Mutating a minibinder against the E9imm peptide

The target was the E9imm peptide from Streptomyces.

Target sequence: MRPMEMSRAEAAALVQRIMDADYASKDEVDGWLGRLDRALACPSGHVSGLIFWPPERELSADEVVGQALAYRPIPLGGRAESETR

Starting binder sequence: NISEDEFLEIMRKNFGSLVDAYVNKGIYTEDEVKEKLKDLLIELLRLAKKEGFSVKLIRRAMREAGALLRENGFGDSFLEELEQIYIEVMKEN

Predicted starting complex, target first:
Amino acid sequence: MRPMEMSRAEAAALVQRIMDADYASKDEVDGWLGRLDRALACPSGHVSGLIFWPPERELSADEVVGQALAYRPIPLGGRAESETR
Amino acid sequence: NISEDEFLEIMRKNFGSLVDAYVNKGIYTEDEVKEKLKDLLIELLRLAKKEGFSVKLIRRAMREAGALLRENGFGDSFLEELEQIYIEVMKEN
């Protein structure tokens, strides 16, 4: 069995709208980002970091979702400062 | 009218000057330079919108500014503040 492709495609569509500034309010974007972090099993703020602060180059919406799905937490005691609030 | 390359250079120079003033010259406290960086971002984003630059170019400029800030010790919580400014300014007509 493989995962439903629709949930990945829906995530990419939301990311694309954020990337295109295609939203009506800040609250709407915050809601979408929270939903994305939860759906992709990421800590709060991780997806927006991939959208706005990618380390080397701008990512496509699909790349953002793919990298979010590949997220691996740093072990305790070695936590990166970038994950702290 | 300014070109895309001129806008990116203005962004680099202005962010760079504030960071240098804080890191190397000690002119500002951390709170002071953070407020100046936020005000600067608002001004530059509004300029970019007035000039009609694409959202993609504006996000590239944001990424470059963020990279500079990370290199100079600004943390993710501050970058999240800048992200919120971007989101708010970009929804303006």

Binding was never measured, and every structure and outcome below is a computed prediction.

Round 1. The binder received R63V and M90L. Its Arg63, on helix 3, had contacted target Pro54 and Arg57, hydrogen-bonded to the Glu56 backbone and formed a salt bridge with Glu58. Its Met90, on helix 4, had grazed target Ala21 and Tyr23. The binder bearing both mutations was predicted to greatly underperform the parent sequence, meaning the best design so far. It could not be placed reliably on the target. Losing the arginine's polar bonds was a plausible cause, although neither mutation was tested alone.

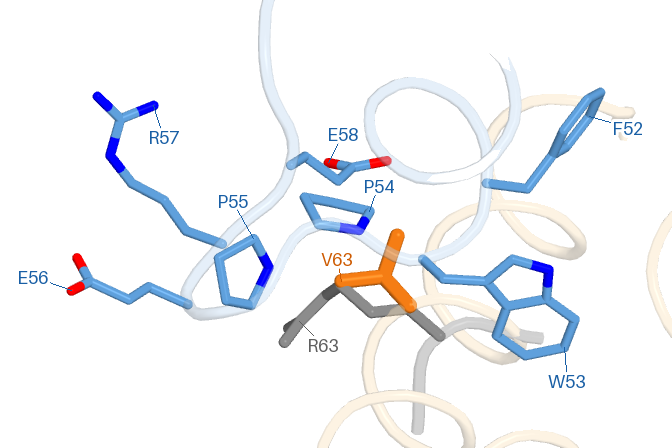
R63V beside target Pro54, Glu56, Arg57 and Glu58, with the old side chain gray, the new one orange and target residues blue. Here and below, any dashes link polar atoms that lie close in one sampled model; the text counts only contacts that most of the models share.

Round 2. D76R reversed the charge of a helix 4 residue that had rested against target Ser82. In the prediction, it left the strength of the interaction about the same. Arg76 only brushed target Gly45 and His46, suggesting a peripheral position, and the mutation was not kept.

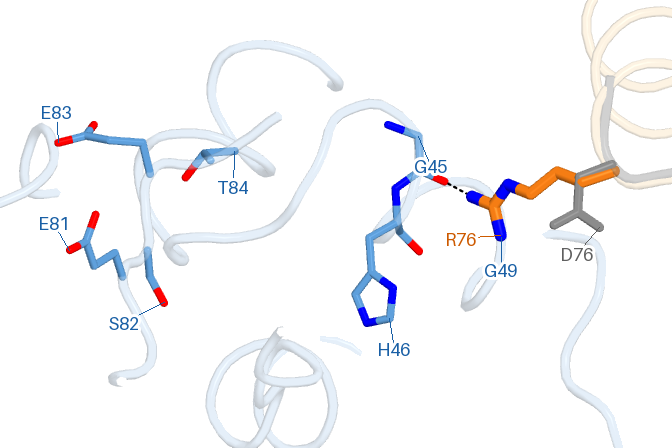
D76R with target Gly45, His46 and Ser82.

Round 3. R59Y replaced a helix 3 arginine that had lain against target Met19 and hydrogen-bonded to its backbone. With this mutation, affinity was expected to decrease sharply. No dependable binding arrangement emerged, perhaps because a rigid ring could not reproduce arginine's reach and bonding geometry.

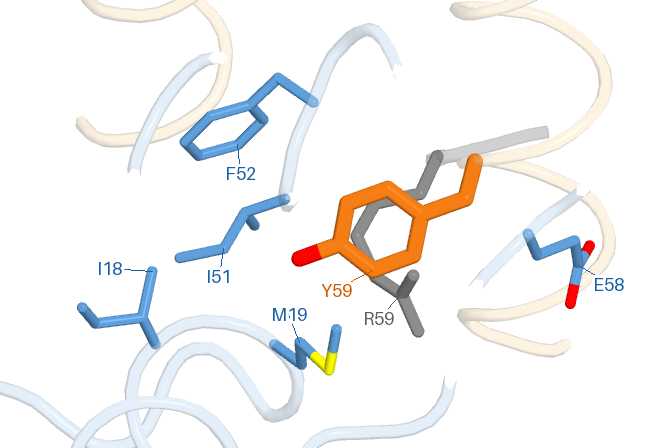
R59Y with target Met19, Phe52 and Glu58.

Round 4. E83Q and Q84R changed neighbors on helix 4. Binder Glu83 had hydrogen-bonded to target Ser48 and Trp53 and touched Phe52, while binder Gln84 had hydrogen-bonded to target Lys26. The binder bearing the pair was predicted to perform like the parent sequence, which was retained. Gln83 kept the Trp53 bond and Phe52 contact, and Arg84 touched Lys26 without bonding. The hydrogen bonds to Ser48 and Lys26 therefore seemed dispensable.

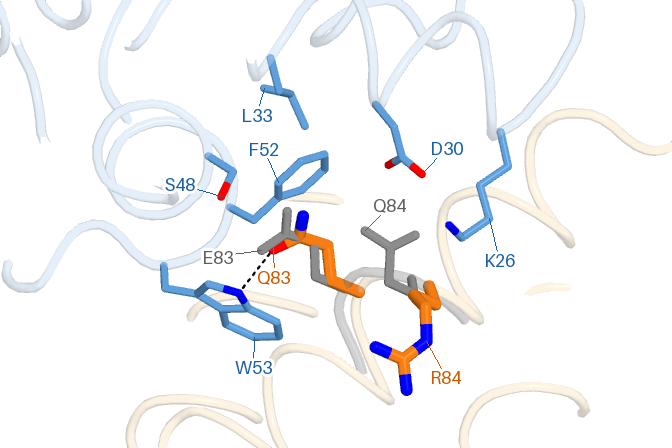
E83Q and Q84R with target Lys26, Ser48, Phe52 and Trp53.

Round 5. Q84Y put a ring in place of the glutamine that had bonded to target Lys26. The mutation weakened the modelled interaction. Tyr84 touched Lys26 without a hydrogen bond, but so had Arg84, so that loss was an incomplete explanation. A flexible polar side chain may have suited the site better.

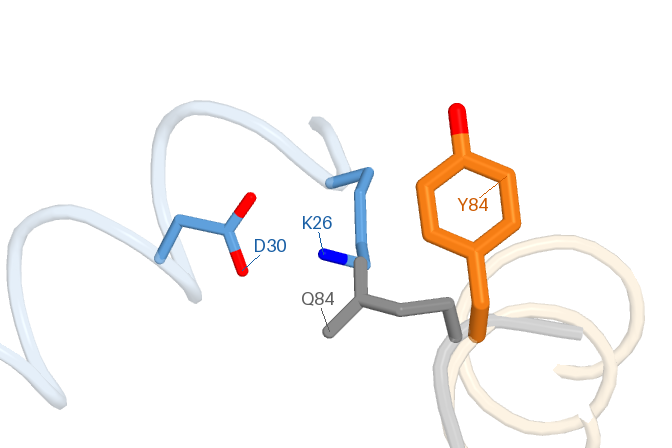
Q84Y with target Lys26 and Asp30.

Round 6. R63G removed the side chain that had held the target's Pro54 to Glu58 loop, and L79I altered a helix 4 leucine lying against target Trp53. With both mutations, computed affinity fell steeply. Ile79 still met Trp53, but Gly63 only skimmed target Phe52 and Trp53, and binder Arg70 lost its bond to the Trp53 backbone. This again suggested a need for Arg63, though Ile79 may have contributed.

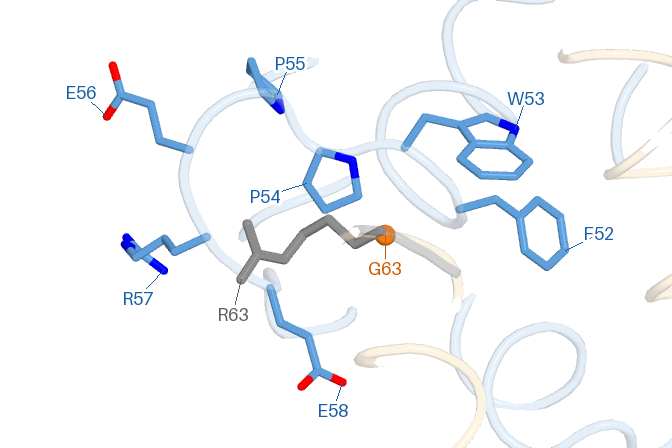
R63G with the target stretch from Phe52 to Glu58.

Round 7. L79F enlarged the leucine beside target Trp53, and E83D shortened the glutamate bonded to target Ser48 and Trp53. The binder bearing them was predicted to do far worse than the parent sequence. Both new residues kept the old contacts, and only the touch between binder Arg60 and target Glu58 disappeared. The contacts did not explain so large a drop.

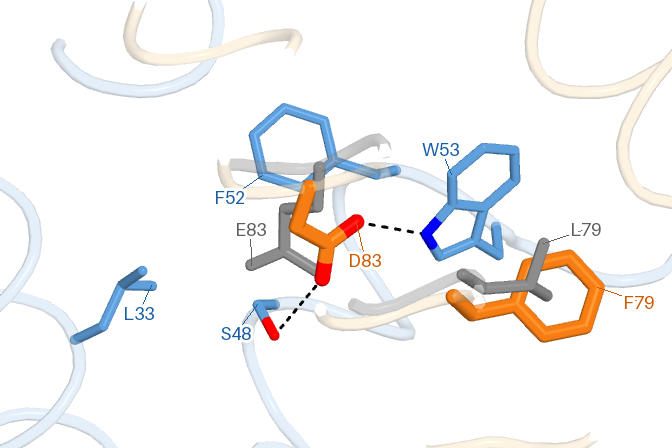
L79F and E83D with target Ser48, Phe52 and Trp53.

Round 8. E83L placed a hydrocarbon side chain where glutamate had bonded to target Ser48 and Trp53 and touched Phe52. This mutation strengthened the predicted interaction and became part of the parent sequence. Leu83 gave up both hydrogen bonds but stayed against Phe52, while binder Arg59 gained contact with Phe52 and a salt bridge to target Glu58. Burying a charge is costly even when it makes hydrogen bonds, so leucine probably suited this aromatic patch better.

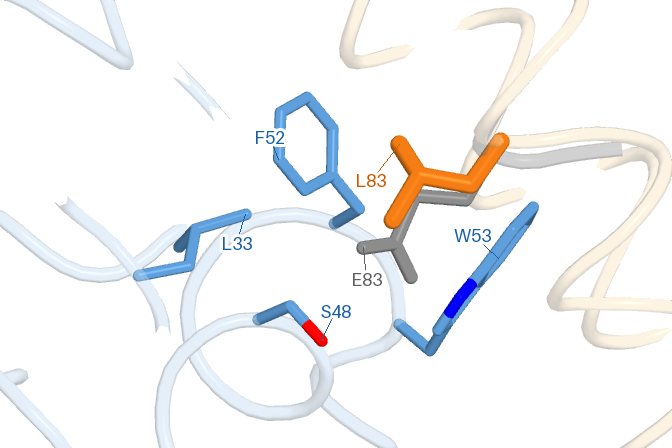
E83L with target Leu33, Ser48, Phe52 and Trp53.

Round 9. V55L lengthened a helix 3 residue that had sat against target Asp20 and Ala21. With leucine there, affinity was expected to drop far below that of the new parent sequence. Leu55 retained Asp20 but lost Ala21, suggesting that valine's shape fitted this spot more closely.

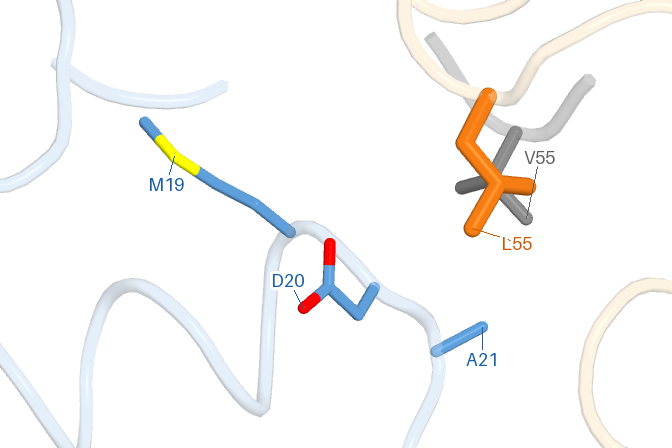
V55L with target Met19, Asp20 and Ala21.

Round 10. L79I and K91W changed helix 4 residues that had touched target Trp53 and Tyr23, respectively. The binder bearing both fell well short of the parent sequence in the prediction. Those contacts survived, and Trp91 added target Ser25. However, hydrogen bonds were lost between binder Gln84 and target Asp30, and between the binder's Ile87 backbone and target Tyr23. Either mutation might have shifted how the helix sat.

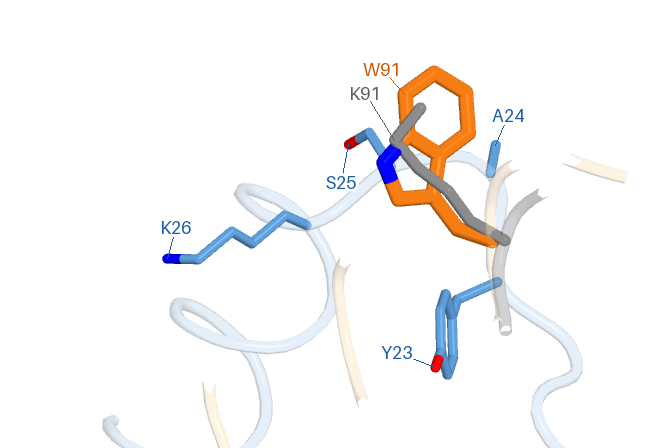
K91W with target Tyr23, Ala24, Ser25 and Lys26.

Round 11. R59N and G66T were made together on helix 3. Binder Arg59 had engaged target Met19, Phe52 and Glu58, whereas binder Gly66 had scarcely reached target Trp53. The pair greatly weakened the computed interaction. The binder's placement became uncertain. Asparagine was probably too short to span arginine's partners, although the threonine's effect could not be separated.

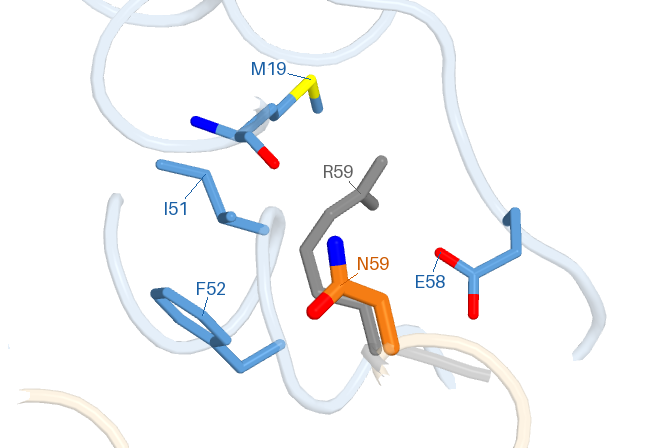
R59N, overlaid on the parent sequence's pose, with target Met19, Phe52 and Glu58.

Round 12. R59K preserved the positive charge of the residue linking target Met19, Phe52 and Glu58. With lysine there, predicted affinity decreased sharply. No reliable complex was obtained. Charge alone thus appeared insufficient, perhaps because arginine's flat guanidinium group reaches further and offers more hydrogen-bond donors than lysine's amine.

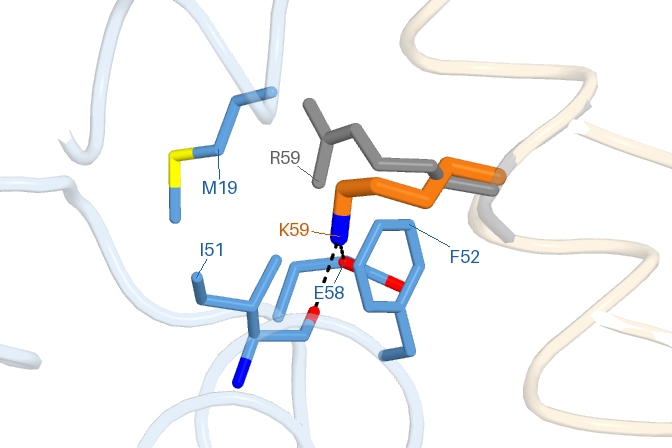
R59K with target Met19, Ile51, Phe52 and Glu58.

Round 13. V55Y replaced the valine against target Asp20 and Ala21, and Q84P replaced the glutamine bonded to target Lys26 and Asp30. The binder bearing them was predicted to underperform the parent sequence. Pro84 lost both bonds, and binder Arg59 let go of target Phe52 and Glu58. Proline may also have strained helix 4. Tyr55 kept both of valine's contacts, and the setback was smaller than with V55L, which argued against a simple size limit there.

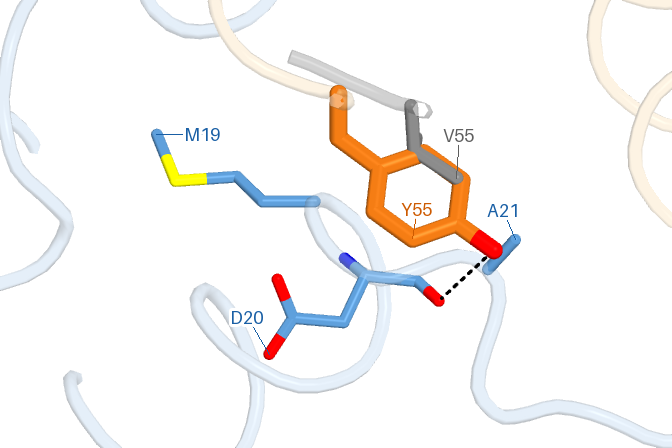
V55Y with target Met19, Asp20 and Ala21.

Round 14. R59A truncated the arginine spanning target Met19, Phe52 and Glu58, while K91L replaced the lysine against target Tyr23. Together they weakened the modelled interaction severely. Leu91 lay along target Tyr23 through Lys26, but Ala59 made no lasting contact, and the hydrogen bonds lost in round 10 vanished again. Removing Arg59 was the likeliest cause given earlier rounds, though Leu91 may have shared responsibility.

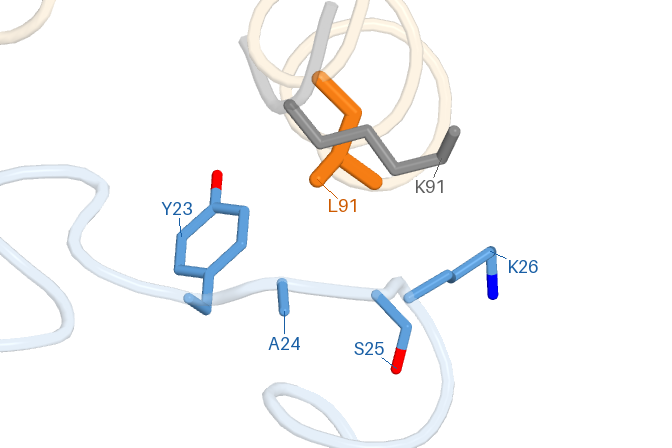
K91L with target Tyr23, Ala24, Ser25 and Lys26.

Round 15. R60E reversed the charge of a helix 3 residue with no stable target contact. It came with I87F on helix 4, where isoleucine had touched target Tyr23, Lys26 and Val29. With both, affinity was expected to increase, and both entered the parent sequence. Phe87 lost the backbone bond to Tyr23 but kept those neighbors and also reached target Leu33 and Phe52. Glu60 found no steady partner, while binder Lys56 gained a salt bridge to target Glu58. The ring probably filled a hydrophobic pocket more completely, but the charge change could also have helped.

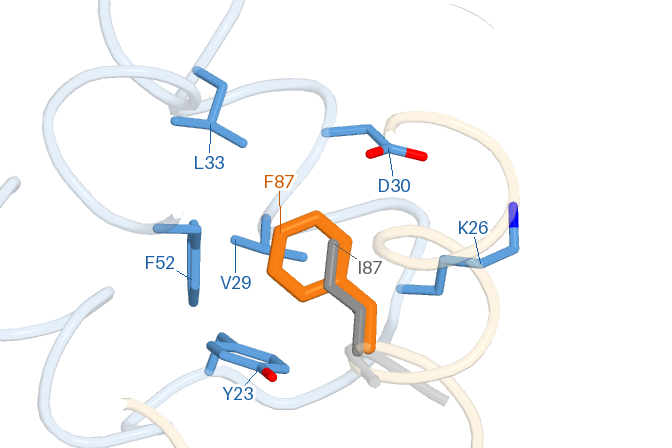
I87F with target Tyr23, Lys26, Val29, Leu33 and Phe52.

Round 16. L83F enlarged the leucine resting on target Phe52. The binder bearing it was predicted to trail the parent sequence by a wide margin. Phe83 added contact with target Trp53, but binder Lys56 lost its salt bridge, and binder Arg63 lost its hold on target Glu56 and Arg57. The bulkier ring may have nudged that loop away from helix 3.

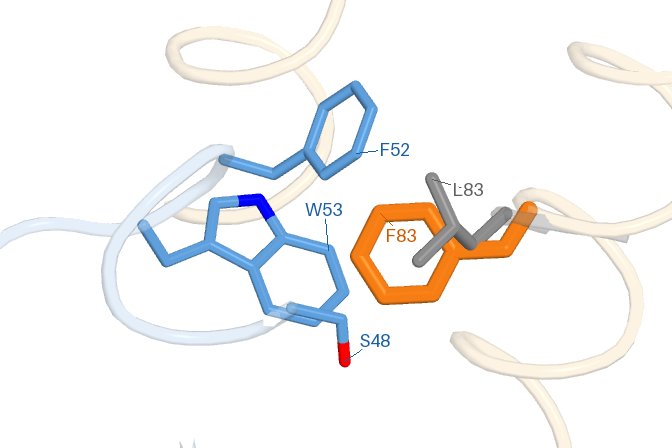
L83F with target Ser48, Phe52 and Trp53.

Round 17. G66Y and M90F introduced rings where binder Gly66 had grazed target Trp53 and binder Met90 had grazed target Ala21 and Tyr23. The pair weakened the predicted interaction. Tyr66 settled against target Phe52 and Trp53, and Phe90 against Ala21. However, binder Met62 lost contact with Trp53, and binder Arg63 lost its bond to the target's Glu56 backbone. The added bulk seemed to displace more useful contacts, though neither mutation was isolated.

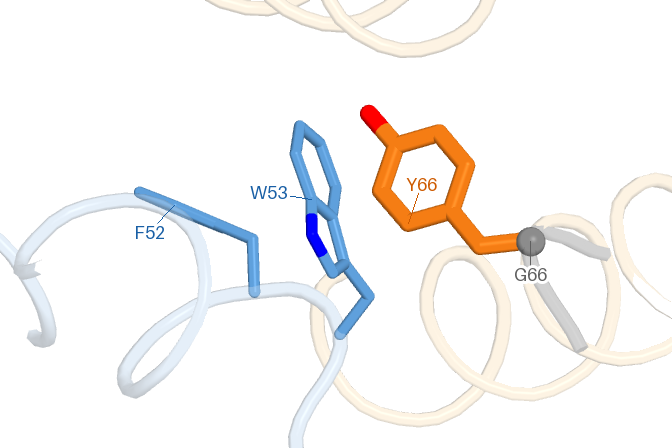
G66Y with target Phe52 and Trp53.

The best design overall came from round 15. It carried R60E, E83L and I87F and was predicted to be far better than the starting binder.

Final binder sequence: NISEDEFLEIMRKNFGSLVDAYVNKGIYTEDEVKEKLKDLLIELLRLAKKEGFSVKLIREAMREAGALLRENGFGDSFLEELLQIYFEVMKEN

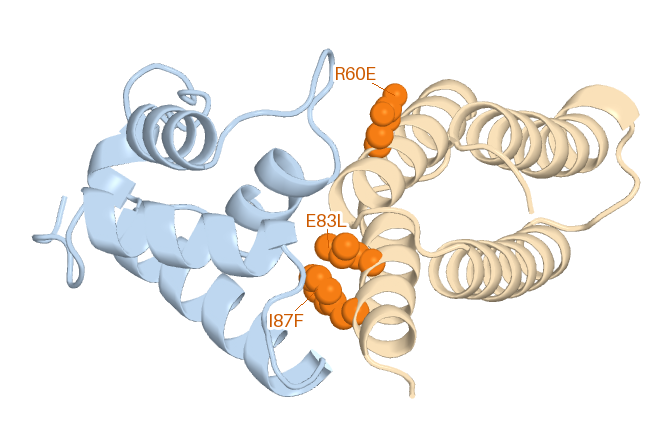
The whole final complex, with the target pale blue, the binder pale orange and side chains that differ from the start as orange spheres.

The predictions favored a binder that gripped target Phe52 and Trp53 with helices 3 and 4. On helix 3, the clearest preference was for arginine at position 59, linking the target's Met19 backbone to Glu58. Arginine also seemed preferred at 63, against the target's Pro54 to Arg57 stretch, although that evidence came from paired mutations. Valine suited position 55, beside target Asp20 and Ala21. Binder Lys56 paired with target Glu58, and binder Met62, Arg70 and Tyr86 lined the aromatic patch, but these positions were never varied.

On helix 4, the predictions favored hydrophobic side chains sized to their sites: leucine at 83 against target Phe52 and, in combination with binder Glu60, phenylalanine at 87 reaching toward target Leu33. They also supported a flexible polar residue such as glutamine at 84 and, less certainly, keeping binder Leu79 and Lys91. They disfavored replacing Arg59 even with lysine, placing leucine at 55, tyrosine at 84 or phenylalanine at 83, and adding bulk that gained contacts at the expense of helix 3's hold on the target loop.